Engineer: The target is a heavy-metal-associated domain-containing protein from Pseudomonadota.

Target sequence: MPSFDVRGMSCGHCVKAVTTSIHEIDPTAKVDVDLATGRVEVDSNRPADAIAKAIVEAGYEARPIS

Starting minibinder: NPIIIRKMENLIEAVRAIKEERLKRVSHKGKGLGREEQERAVAQLAELTERRFKHFIRFAMQAEEEEQLEILEDMRGILAEMLRELDEIEQ

A model of the two together, with the target as the first chain:
């Protein structure tokens, strides 16, 4: 289950924007966002690089965590 | 509430205006090495901020007034952060 370090999330609506952008490419994805740490975990049938691009489209920088 | 939505639209316009003004400032100063990188960083930060704001306005159009006010406050905080980051990029 891929995880990302997402920079720039400072508020609750930031979480909603990231989650919504991921759901646009996979409506069945399970998205868990920890606003305090900036960690985003995604259970999706899409590859990790597609999820990262969706996060960037929402306006945030995303780094995979290996 | 259309007044709250208009305030959000004004914030997007402010982001665009700040982008244009800051790019002019970097170009006029001509610091030599790194000027093009500064211009790209300014443009990228403003573009990312505008993307965030567009999503927030979309949420606000489907929200009750109380949530609209929360979104507006979040946008104001994000703009303040953008200004601090722009200052760091330029110097």
């Amino acid at each position: 289950m891929p995880s990302f370090d997402v920079r720039g999330m400072s508020c609750g609506h930031c979480v909603k924007a990231v989650t919504t952008s991921i759901h646009e490419i996979d409506p069945t994805a399970k998205v868990d966002v920890d606003l305090a740490t900036g960690r985003v975990e995604v259970d999706s049938n899409r590859p990790a690089d597609a999820i990262a691009k969706a996060i960037v489209e929402a306006g945030y920088e995303a780094r995979p965590i290996s | 509430n259309p007044i709250i939505i208009r305030k959000m639209e004004n914030l997007i316009e402010a982001v665009r205006a700040i982008k244009e003004e800051r790019l002019k400032r970097v170009s006029h100063k001509g610091k030599g090495l790194g000027r093009e990188e500064q211009e790209r960083a300014v443009a990228q930060l403003a573009e990312l901020t505008e993307r965030r704001f567009k999503h927030f306005i979309r949420f606000a159009m489907q929200a009750e007034e109380e949530e609209q006010l929360e979104i507006l406050e979040d946008m104001r905080g994000i703009l303040a952060e953008m200004l601090r980051e722009l200052d760091e990029i330029e110097q």

Analyst: All structures and binding outcomes here are computer predictions, not measurements.

Engineer: The first mutant is F59Q, in the binder's second helix. How does it compare with the start?

Analyst: It scores below the start, which remains the parent. F59 lies against the target's K16, A17 and T20. Glutamine hydrogen-bonds to the backbone of target H13 and still touches K16, but leaves A17 and T20. Other contacts go too, including the salt bridge from binder R58 to target E24. A polar amide seems a poor substitute for a broad nonpolar ring on this helix.

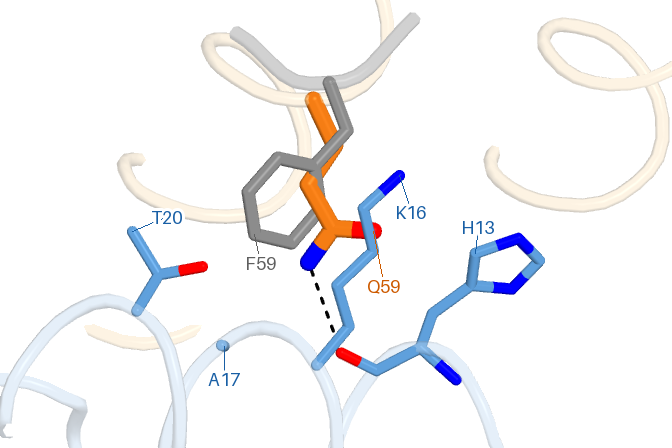
F59Q, with the old side chain gray, the new one orange and target residues H13, K16, A17 and T20 blue. Throughout, dashed lines are the polar contacts of just the one model drawn; the discussion ignores those that don't recur across predictions.

Engineer: What about Q44R, earlier in the same helix?

Analyst: It is predicted to strengthen binding. Q44 has no lasting contact with the target, whereas the longer, positively charged arginine forms a salt bridge with the target's E61, on a strand. This mutant becomes the parent.

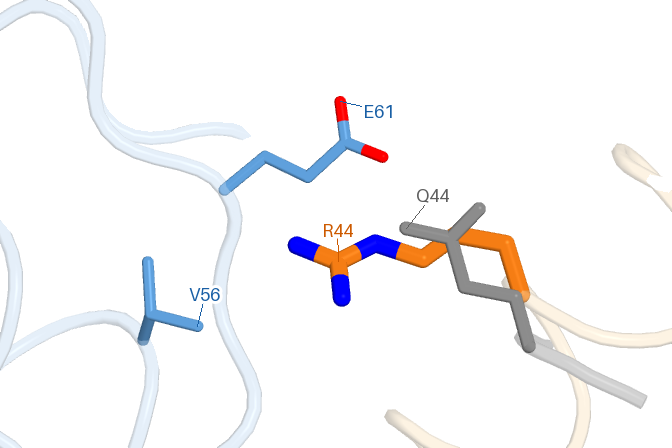
Q44R beside target residues V56 and E61.

Engineer: How does F56V, also in helix 2, fare?

Analyst: It is predicted to be neutral and is not carried forward. The phenylalanine touches target C11, H13 and C14, while the smaller valine reaches only H13. Binder I78 comes into contact with target C14, which may make up for part of the missing ring.

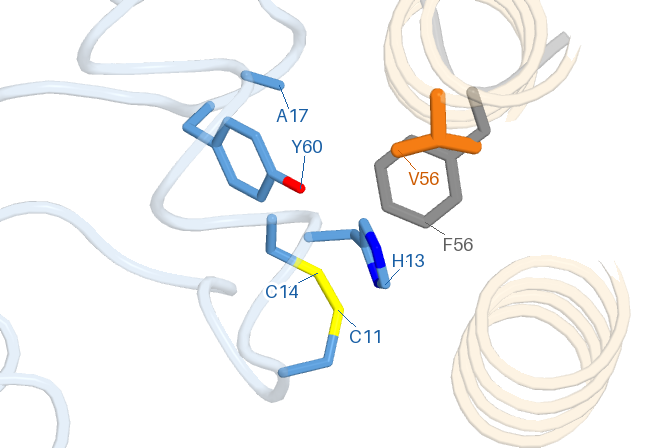
F56V with target residues C11, H13, C14, A17 and Y60.

Engineer: And I71S, in the binder's third helix?

Analyst: The modelled interaction gets much weaker. I71 rests against the target's H13, and with serine the binder cannot be placed reliably, so there are no new contacts to inspect. A small polar side chain probably cannot supply the nonpolar surface that isoleucine offers the histidine.

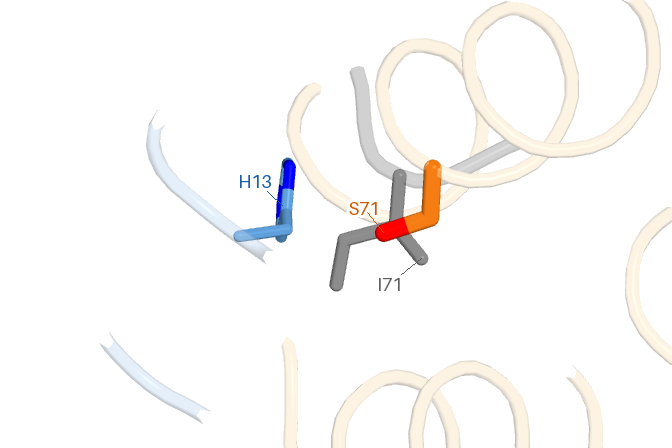
I71S next to target residue H13.

Engineer: Back in helix 2, what does H55M do?

Analyst: It scores above the parent. Histidine touches target A58 and hydrogen-bonds to the backbone of target E57. Methionine gives up that bond, keeps A58 and reaches the target's A17, T20 and S21, while binder F59 picks up contact with T20. A flexible nonpolar chain appears to fit well among these small helical residues. The parent now carries Q44R and H55M.

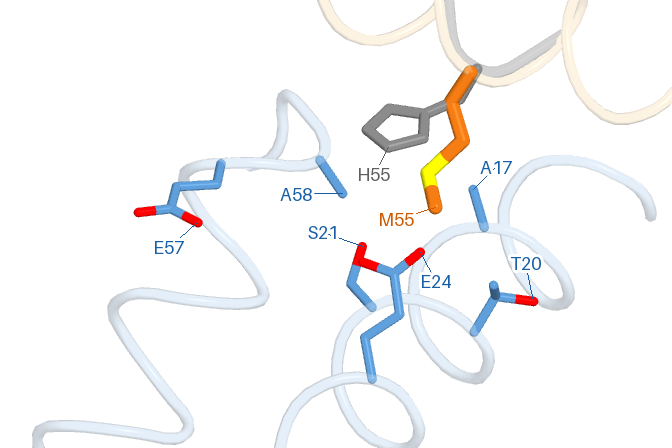
H55M among target residues A17, T20, S21, E24, E57 and A58.

Engineer: What happens with R52Q, one turn earlier?

Analyst: It scores about level with the parent, so R52 stays. Both side chains lie against the target's G59 and Y60 and hydrogen-bond to the G59 backbone. Glutamine lacks the charge and the contact with target G8, which suggests that neither is essential.

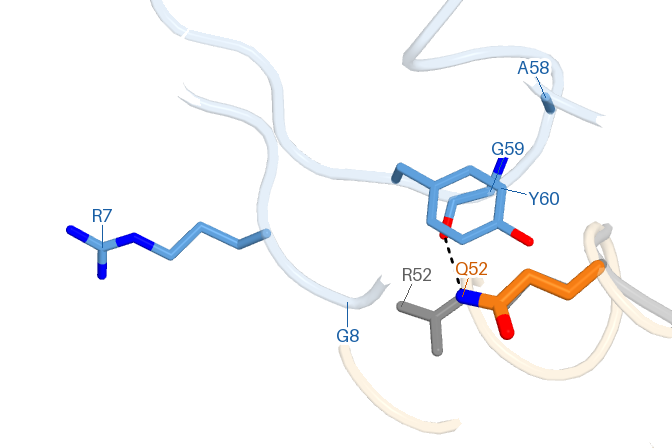
R52Q with target residues G8, G59 and Y60.

Engineer: And R51N, at the neighboring position?

Analyst: The calculation strongly disfavors it. R51 hydrogen-bonds to the backbone of target V56 and lies along target E57 and G59. Asparagine only grazes that stretch, and binder R52 loses its contact with target G8. Asparagine can donate hydrogen bonds, but it is probably too short to do so here.

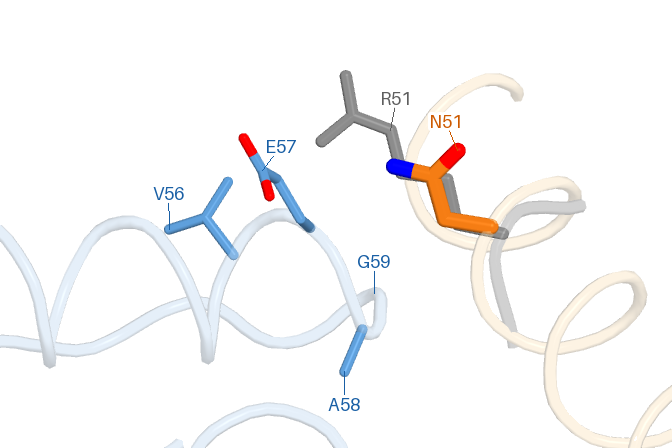
R51N facing target residues V56, E57, A58 and G59.

Engineer: How does F56L compare with the parent?

Analyst: It scores below it. Leucine keeps target H13 but loses C11 and C14, and binder R52 parts from target G8. Valine loses the same direct contacts yet is neutral, so those alone do not explain the result. The valine mutant has a different parent and gains a contact through binder I78, and either could matter.

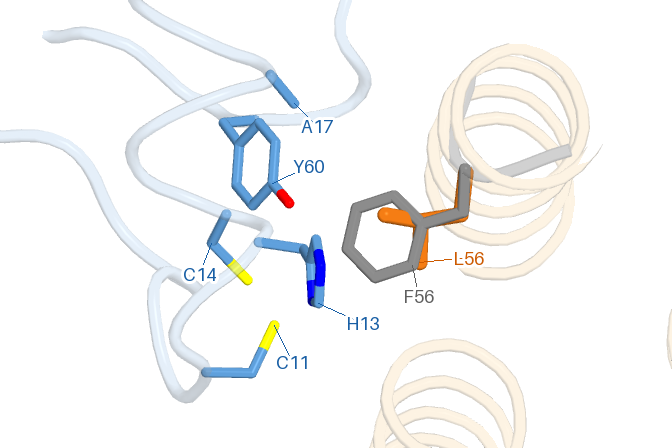
F56L near target residues C11, H13 and C14.

Engineer: What about F56Y at that position?

Analyst: It is predicted to weaken binding greatly. Tyrosine still touches target C11 and H13, but trades packing against C14 for a hydrogen bond to its backbone. Meanwhile, binder R51 exchanges its bond to the target's V56 backbone for a salt bridge with target E57. Accommodating the hydroxyl may shift the binder enough to outweigh the new polar contacts.

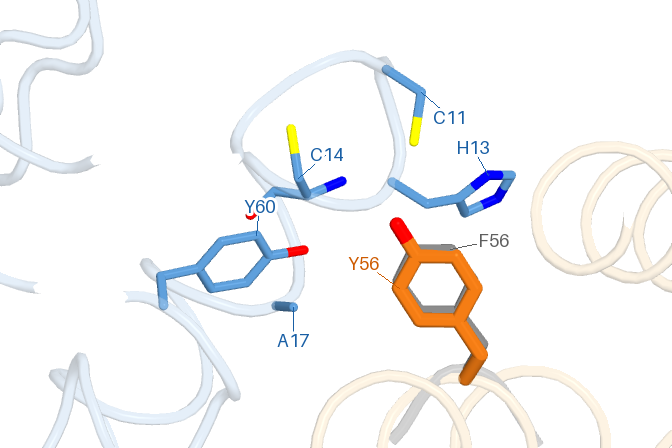
F56Y alongside target residues C11, H13 and C14.

Engineer: What is the prediction for F59K, in helix 2?

Analyst: It falls far below the parent. The ring's contacts with target K16, A17 and T20 give way to a complex too uncertain to interpret. Lysine removes the flat nonpolar surface and would put a positive charge near the target's K16, both plausible costs.

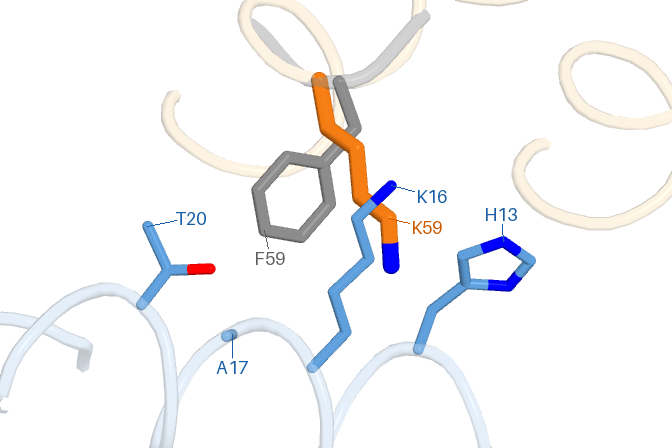
F59K laid onto the parent's pose, with target residues H13, K16, A17 and T20.

Engineer: And R52S?

Analyst: The modelled interaction gets weaker. Serine retains contact with target Y60, but loses G8 and G59, including the backbone hydrogen bond. Since glutamine keeps its hold on G59 and is neutral, reaching that loop backbone looks like the important job at this position.

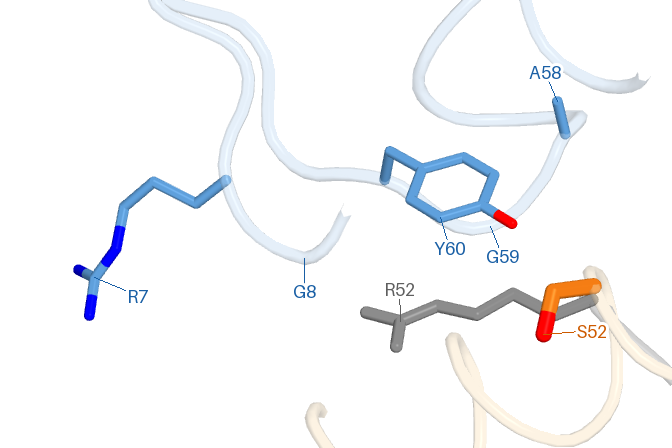
R52S beside target residues G8, G59 and Y60.

Engineer: How does F59Y fare?

Analyst: It is predicted to be strongly deleterious. Tyrosine stays against target K16 and A17 and adds hydrogen bonds to their backbone, but no longer touches target T20. Backbone groups in a helix are usually hydrogen-bonded already, so the hydroxyl may gain little in return for leaving water.

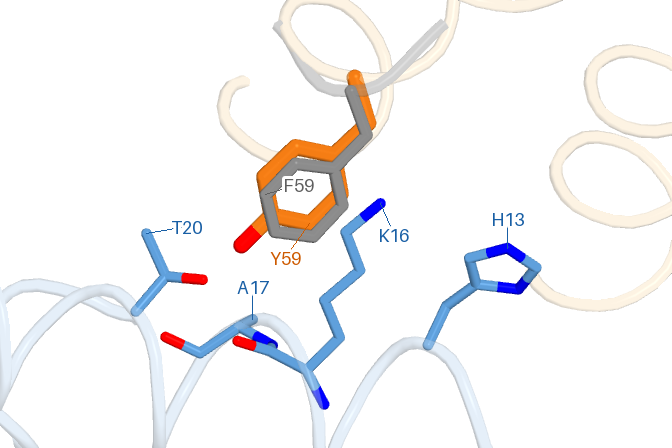
F59Y with target residues H13, K16, A17 and T20.

Engineer: What does Q62E do, farther along helix 2?

Analyst: The modelled interaction is essentially unchanged, and the edit is not kept. Neither glutamine nor glutamate makes a persistent contact with the target, which fits the indifference to the added charge.

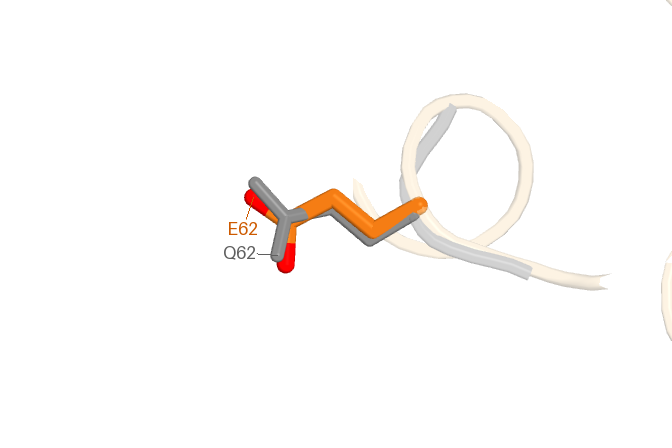
Q62E, with no target residue close enough to be drawn.

Engineer: And R52E, in the same helix?

Analyst: It scores far below the parent. Arginine contacts target G8, G59 and Y60, whereas the mutant has no dependable bound arrangement. Glutamate is about the size of the tolerated glutamine, but it is negative and cannot donate a hydrogen bond to a backbone carbonyl, which may account for the difference.

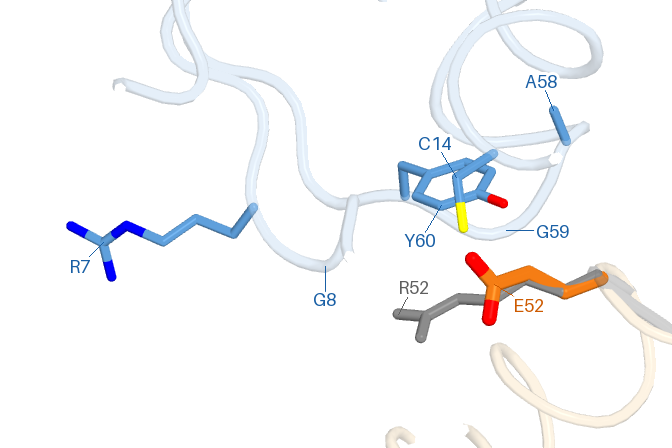
R52E laid onto the parent's pose, with target residues G8, G59 and Y60.

Engineer: What happens with R51H?

Analyst: Predicted binding gets much weaker. Histidine only brushes the target's E57, A58 and G59, and arginine's hydrogen bond to the target's V56 backbone is gone. As with asparagine, the likely problem is insufficient reach.

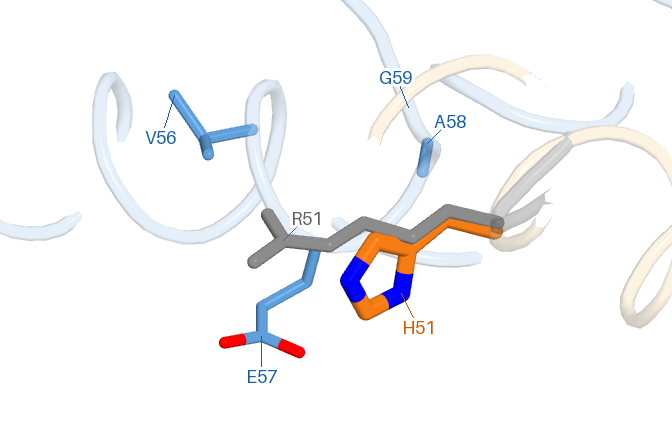
R51H near target residues V56, E57, A58 and G59.

Engineer: How about L48F, a turn earlier in helix 2?

Analyst: The calculation has no clear preference, so L48 stays. Leucine sits against target G59 and E61, and phenylalanine extends that to target V56 and Y60. There seems to be room for a larger nonpolar group, but touching more residues brings no predicted benefit.

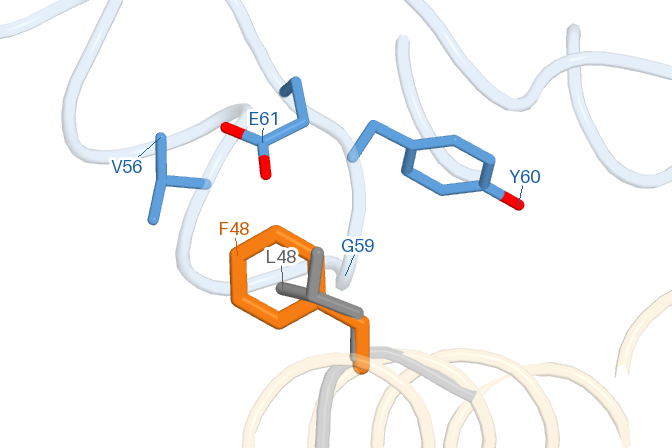
L48F with target residues V56, G59, Y60 and E61.

Engineer: What does F59L do?

Analyst: It is predicted to weaken binding. Leucine keeps target K16 and A17 but misses T20, although binder F56 gains contact with A17. The penalty is smaller than with lysine or tyrosine, perhaps because leucine preserves the nonpolar character while covering less of the helix.

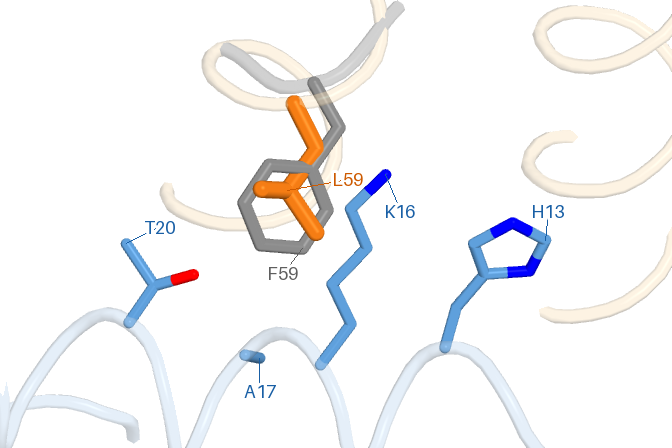
F59L facing target residues H13, K16, A17 and T20.

Engineer: In helix 3, how does I71H compare?

Analyst: It is heavily disfavored by the calculation. Like isoleucine, histidine touches target H13, but binder E67 loses its hydrogen bond to H13 and binder F56 loses contact with target C14. Together with the serine result, this suggests that a polar side chain here unsettles the interface around H13.

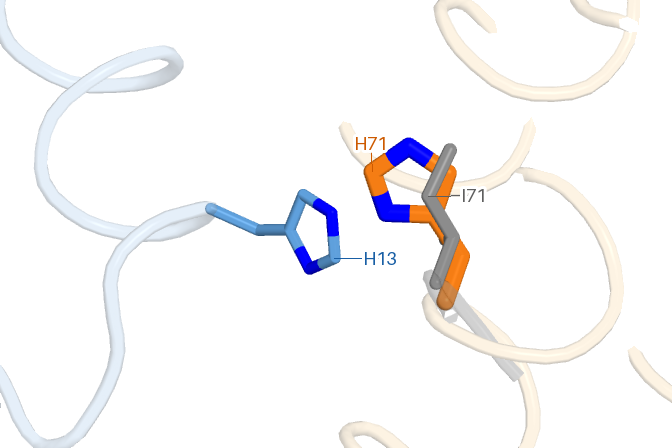
I71H beside target residue H13.

Engineer: And L48K, in helix 2?

Analyst: It scores below the parent. Lysine keeps leucine's contact with target G59 and forms a salt bridge with target E61, but binder R44 loses its own bridge to E61. Binder R51 gains a hydrogen bond to the target's E57 backbone, while binder R52 leaves target G8. The lysine probably competes with R44, replacing a salt bridge at the expense of nonpolar packing.

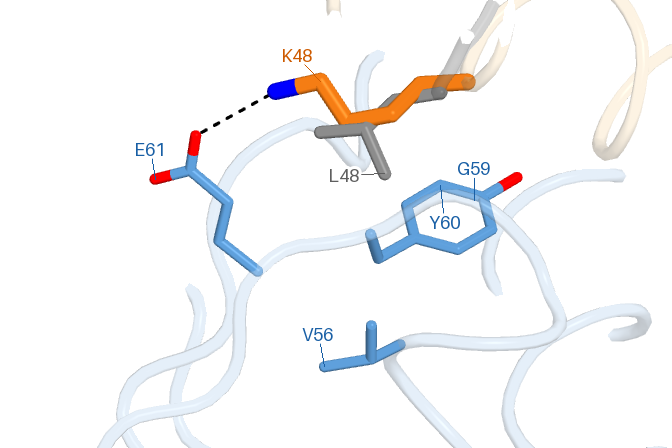
L48K alongside target residues V56, G59, Y60 and E61.

Engineer: Which design is best overall?

Analyst: The one carrying Q44R and H55M. It scores far above the start, and its interface is predicted with confidence.

Its sequence is: NPIIIRKMENLIEAVRAIKEERLKRVSHKGKGLGREEQERAVARLAELTERRFKMFIRFAMQAEEEEQLEILEDMRGILAEMLRELDEIEQ

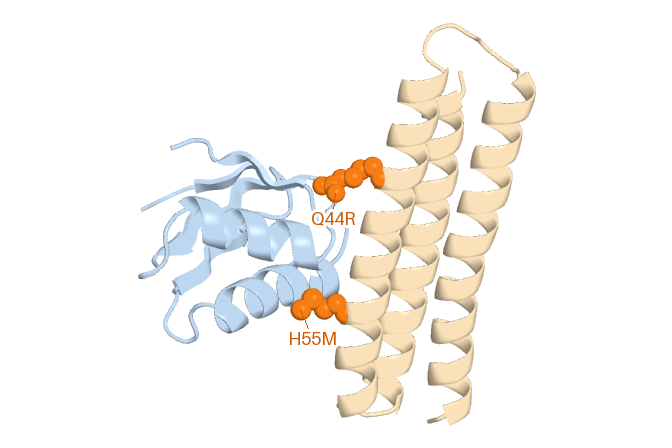
The final complex, with the target pale blue, the binder pale orange and the side chains that differ from the start as orange spheres.

Engineer: So what does this target want from a binder?

Analyst: The predictions favor nonpolar packing against its helices, with long polar side chains alongside. In binder helix 2, that means a flexible M55 against target A17, T20, S21 and A58, and an F59 ring across target K16, A17 and T20. Binder F56 covers target C11, H13 and C14, though valine is neutral there in an earlier parent. In helix 3, the calculation prefers nonpolar I71 against target H13.

Around the target's G59 loop, it favors hydrogen-bond donors that reach the backbone: arginine at binder position 51, and arginine or glutamine at 52. Binder position 48 takes leucine or phenylalanine, and R44 supplies a positive partner for target E61. Binder R58 and E67 form salt bridges with target E24 and K16 respectively, and binder E67 and D74 hydrogen-bond to target H13, but no mutant tests those positions directly.

The predictions argue against shorter side chains at binder position 51, serine or glutamate at 52, leucine or tyrosine at 56, leucine at 59, polar groups at 59 or 71, and lysine at 48. Above all, they disfavor gaining a hydrogen bond or salt bridge at the cost of the packing and bonds already in place.